# Mutating a nanobody against an HPt domain-containing protein

The target was an HPt domain-containing protein from Maricaulaceae.

Target sequence: MTQQRERPIEIINPPNMLKVKVGGRIAPADPAAIARAEAALADMKEEFADWLTEEVDKLEAALVKVHTDGLASAAGDELFTVAHDLRGLGATYEFPLVTRMAASLSRLVETSEKRTLVPVDLVDAHVGAIRAALRQNIRTDEHTIGRTLAEELETRVIALVGAPA

Starting nanobody, numbered sequentially: EVQLVESGGGLVQPGGSLRLSCAASGFNVDDYSMSWVRQAPGKGLEWVATIMAFVGFADYVDSVKGRFTISRDNAKKSLYLQMNSLRAEDTAVYYCAKTYGFYRPSHFPYRGQGTLVTVSS

All structures and effects on binding were computed, and none was tested by experiment.

## Round 1: D31S/F54R

D31S/F54R ranked worse than the starting design, which remained the parent. In CDR2, F54 had rested against target P119, D121, L122 and R156. Arginine formed a salt bridge with D121, but lost the nonpolar P119 and L122 and brought positive charge near R156, a possible source of repulsion. Binder position 31 only grazed target D121 either way.

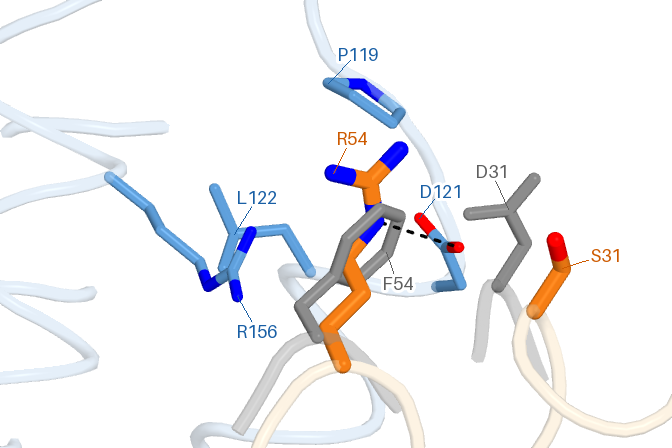
F54R and D31S, with old side chains gray, new ones orange, and target P119, D121, L122 and R156 blue. Dashes in these pictures mark polar contacts in a single prediction; the text counts only contacts that most of the models share.

## Round 2: M52I/F54N/A58N/D59Y

M52I/F54N/A58N/D59Y was predicted to be strongly deleterious and was discarded. In the parent, M52 lay over target G128 and A129, while D59 paired with target R135 and hydrogen-bonded to Q136. Replacing both along with F54 may have disrupted much of CDR2's fit, but the variant could not be placed reliably.

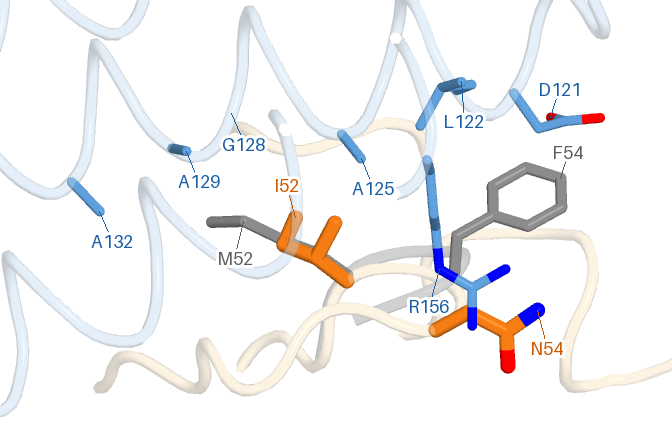
F54N and M52I overlaid on the parent's pose, near target L122, G128, A129 and R156.

## Round 3: F54G/V55I/A58T/S106E

F54G/V55I/A58T/S106E ranked below the parent, which was kept. Glycine gave up the ring's packing and only brushed target R156, while I55 added target T148 to valine's partners, L149 and E152. Binder positions 58 and 106 stayed peripheral, and D59 lost its contact with target A132. No single mutation could be blamed.

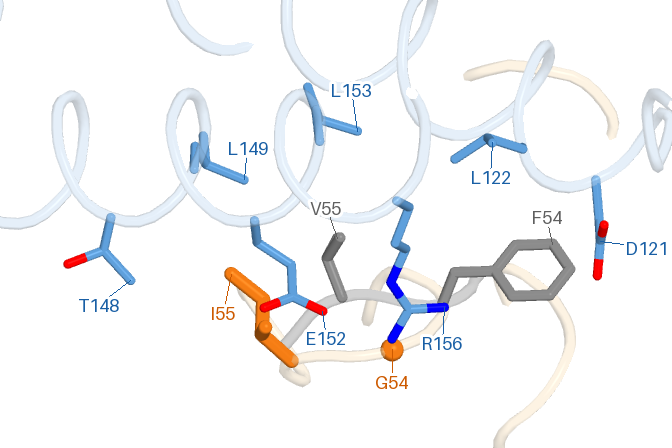
V55I and F54G beside target L122, T148, L149, E152 and R156.

## Round 4: V55N/T99H

The prediction for V55N/T99H was deleterious, so neither was retained. N55 gained a backbone hydrogen bond to target E152 but left L149, suggesting that its polar amide suited that leucine poorly. Binder F54 also lost its backbone hydrogen bond to target R156. Position 99 in CDR3 stayed marginal.

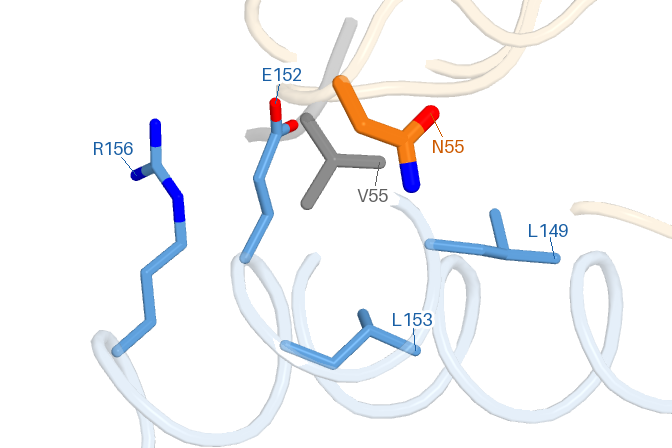
V55N among target L149, E152, L153 and R156.

## Round 5: Y32S/F54Y/G56T/H107Y

Y32S/F54Y/G56T/H107Y ranked better and became the parent. G56 had scarcely reached target E152, whereas threonine, which carries a hydroxyl, hydrogen-bonded to it through both backbone and side chain. Binder Y54 and Y107 preserved their predecessors' contacts, and S32 largely withdrew from target D121. The bonds to E152 were a plausible source of the gain, although G56T was not tested alone.

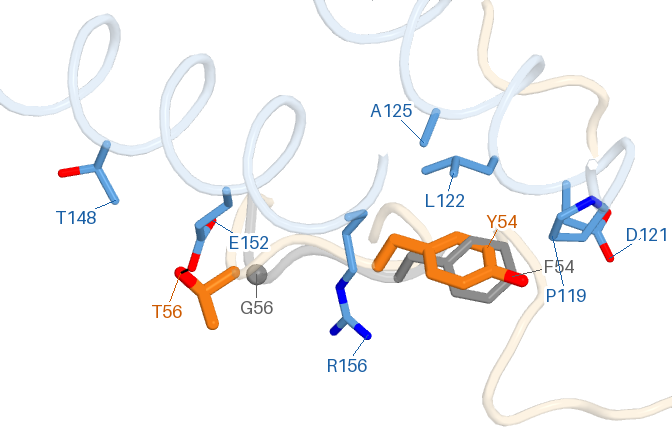
F54Y and G56T with target D121, L122, E152 and R156.

## Round 6: D31P/T56Y/D59T/F102M

With D31P/T56Y/D59T/F102M, the design ranked far worse and was dropped. Y56 lost the hydrogen bonds to target E152, and uncharged T59 lost the bonds to target R135 and Q136. Salt bridges from binder D62 and R104 also disappeared. These polar losses probably outweighed P31's new packing against target D121, while M102 stayed near phenylalanine's site on target E60 and L63.

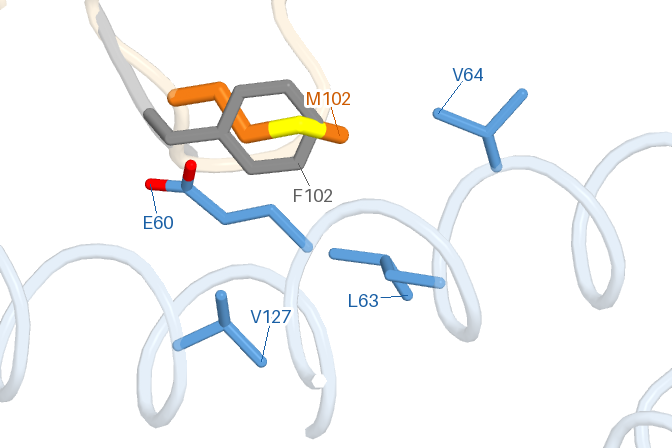
F102M beside target E60, L63, V64 and V127.

## Round 7: V55T/P109L

V55T/P109L was predicted to be beneficial, and both mutations were carried forward. Threonine, similar in shape to valine, kept the contacts with target L149, E152 and L153. In CDR3, P109 had made no lasting contact, but leucine reached target H67. That added packing may have helped, although contacts also shifted at binder M52, Y54 and F102.

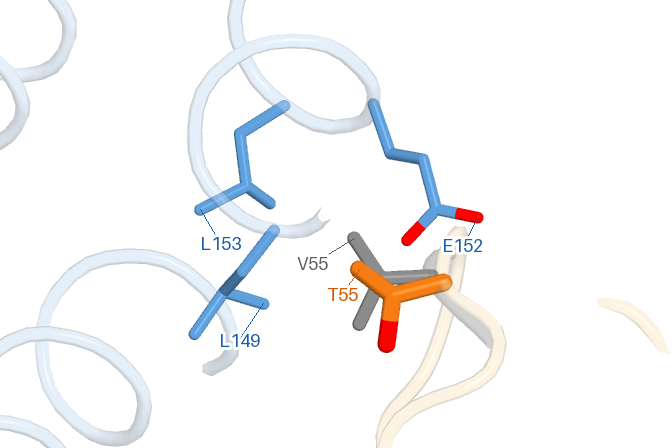
V55T against target L149, E152 and L153.

## Round 8: Y54L/D59E/Y100R/Y107D

Y54L/D59E/Y100R/Y107D ranked far below the parent and was rejected. L54 retained only target R156, and the longer E59 kept the salt bridge to target R135 without the hydrogen bond to Q136. In CDR3, R100 held only target H67, and D107 left target V64. Charged side chains probably suited the nonpolar surface around V64 poorly, though the effects could not be separated.

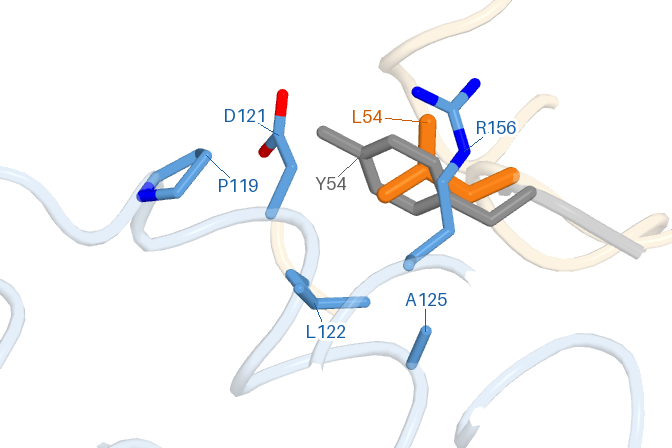
Y54L near target D121, L122 and R156.

## Round 9: D31E/A53G/G101L/F102V

D31E/A53G/G101L/F102V earned a better ranking and replaced the parent. Where G101 had made no stable contact, leucine settled against target E60 and V64. The smaller V102 only skimmed target G128, against which phenylalanine had packed, and binder positions 31 and 53 remained marginal. Covering V64 with a hydrophobic side chain was a reasonable, though unproven, explanation.

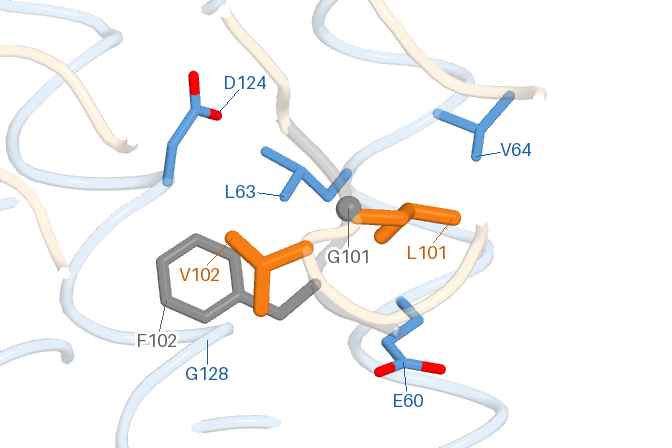
G101L and F102V with target E60, V64 and G128.

## Round 10: S33L/Y54I

S33L/Y54I was predicted to be deleterious, leaving the parent in place. In CDR1, L33 reached target D124, while I54 kept tyrosine's partners and added target A125. Binder M52 shifted from target A125 to A129, and D59 stopped packing against target Q136. This mixture of gains and losses did not clearly explain the result.

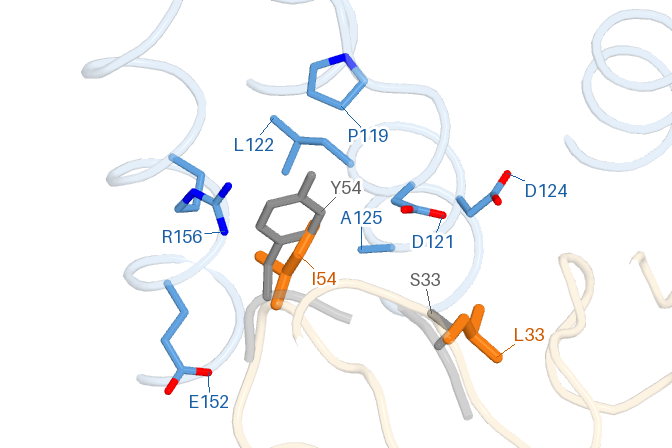
Y54I and S33L beside target D121, D124, A125 and R156.

## Round 11: T55Y/D59Y

The pair T55Y/D59Y ranked far worse and was set aside. Y55 extended onto target A125 and A129, while Y59 traded the bonds to target R135 and Q136 for contact with A132. The pose shifted, and binder W47, T56 and F57 each lost packing. Added bulk and the missing negative charge may both have unsettled the interface.

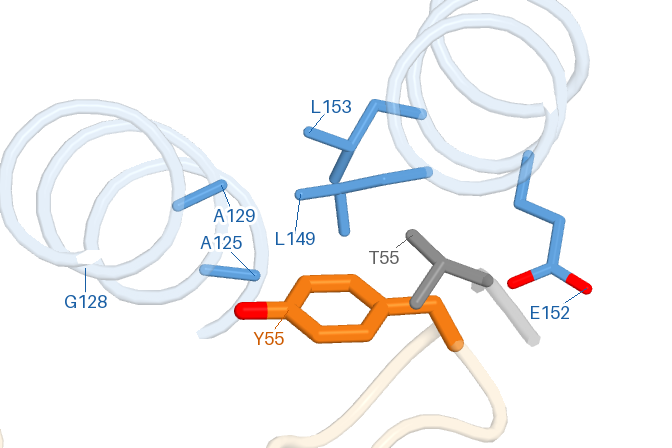
T55Y among target A125, A129, L149, E152 and L153.

## Round 12: Y100W/L101I

Y100W/L101I was predicted to be neutral, and the parent stayed. Y100 had touched target L63, V64, H67 and D124, whereas tryptophan kept only H67. Meanwhile I101 added target L63 to leucine's contacts, and binder S32 gained a hydrogen bond to target D121. These gains may have offset tryptophan's losses and others at binder D62 and L109.

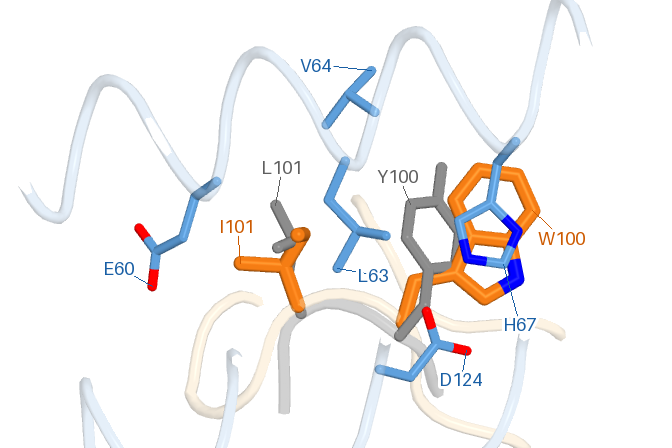
Y100W and L101I near target L63, V64, H67 and D124.

## Round 13: Y54L/D59E/Y100D/Y103F

A far worse ranking followed Y54L/D59E/Y100D/Y103F, which was not kept. No dependable pose emerged, so the new contacts were unknown. In the parent, Y103 lay along target R131, A132 and R135, and Y100 covered target L63 and V64. Aspartate would be expected to suit that nonpolar pair poorly, but any of the mutations could have contributed.

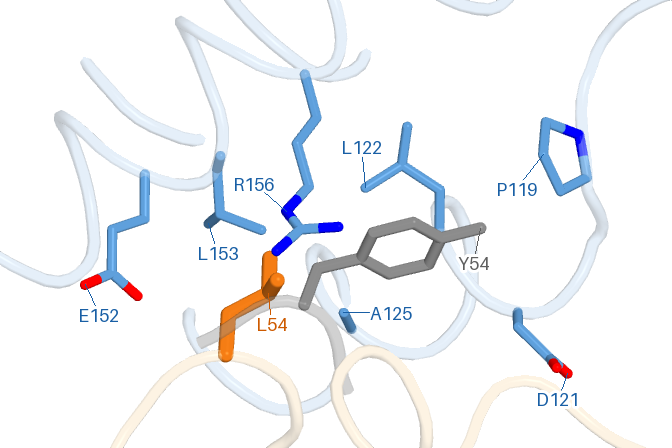
Y54L with target D121, L122, L153 and R156.

## Round 14: E31D/Y54F/T55L/T56G

E31D/Y54F/T55L/T56G ranked worse, and the parent was retained. D31 gained a salt bridge to target R156, and F54 left target D121 for A125, E152 and L153. However, L55 lost target L153, and G56 gave up the hydrogen bonds to target E152. As in round 5, the result suggested that those bonds mattered, without isolating them.

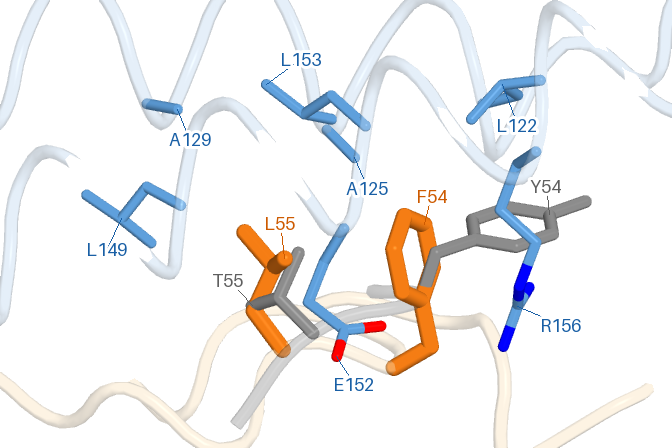
Y54F and T55L beside target L122, L149, E152, L153 and R156.

## Round 15: S33G/Y54R/K98S/Y100V

S33G/Y54R/K98S/Y100V was predicted to be highly deleterious and went no further. It removed K98, which had formed a salt bridge with target D121, along with the interface rings of Y54 and Y100. R54 might again have been repelled by target R156, but the pose was too uncertain to tell.

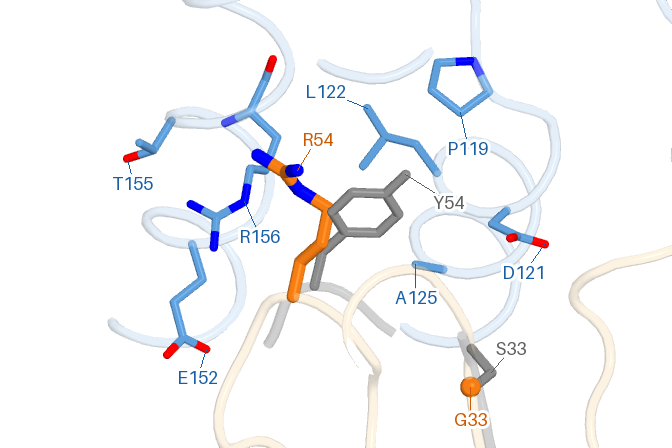
Y54R and S33G overlaid on the parent's pose, near target D121, A125 and R156.

## Round 16: M52L/Y54G

M52L/Y54G ranked about level with the parent and was not adopted. L52 stayed on target G128 and exchanged A125 for A129. G54 lost tyrosine's packing but made a backbone hydrogen bond to target R156, which may have compensated. A ring at binder position 54 thus appeared dispensable, at least alongside L52.

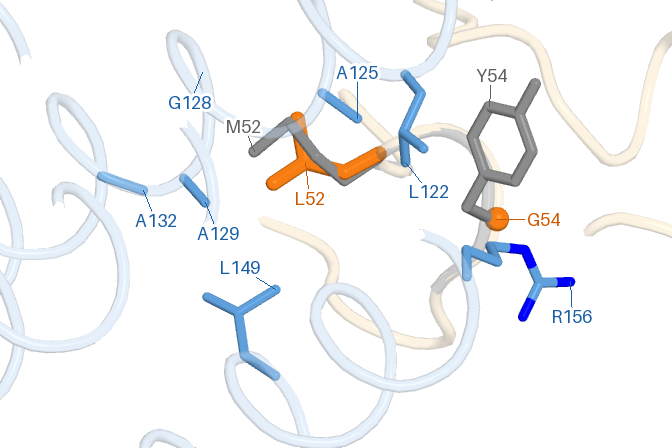
M52L and Y54G with target A125, G128, A129 and R156.

## The final design

The best design came from round 9 and ranked far better than the start. It carried D31E/Y32S/A53G/F54Y/V55T/G56T/G101L/F102V/H107Y/P109L, and its interface was predicted with confidence.

Final sequence: EVQLVESGGGLVQPGGSLRLSCAASGFNVDESSMSWVRQAPGKGLEWVATIMGYTTFADYVDSVKGRFTISRDNAKKSLYLQMNSLRAEDTAVYYCAKTYLVYRPSYFLYRGQGTLVTVSS

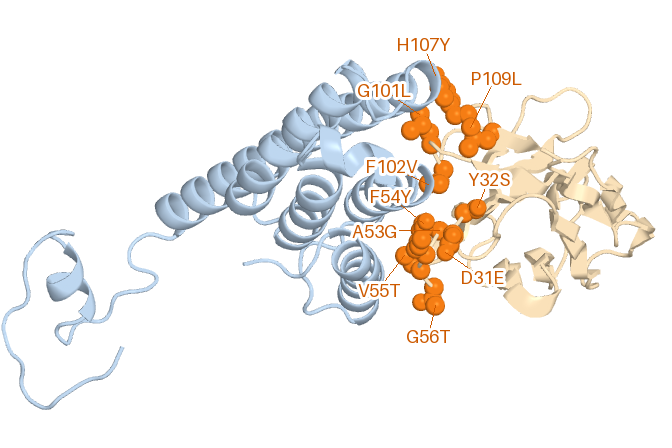
The final complex, with the target pale blue, the binder pale orange and mutated side chains as orange spheres.

## What this target wants from a binder

Mutations always came in groups, so these preferences were inferred. In CDR2, the predictions favored a compact threonine or valine at 55 against target L149 and L153, a hydrogen-bonding threonine at 56 for target E152, and aspartate at 59 for target R135 and Q136. Binder M52, Y54 and F57 supplied packing, although M52L/Y54G was tolerated.

In CDR3, they favored an aromatic residue at 100, leucine or isoleucine at 101, Y107 and L109, together covering target L63, V64 and H67. Binder K98 supplied a positive partner for target D121, while binder W47, Y60, D62 and Y103 gathered around target R135.

The predictions disfavored combinations with arginine at 54, larger residues or asparagine at 55, loss of T56, or a charged residue or valine at 100. Every variant that replaced D59, even with glutamate, ranked far worse.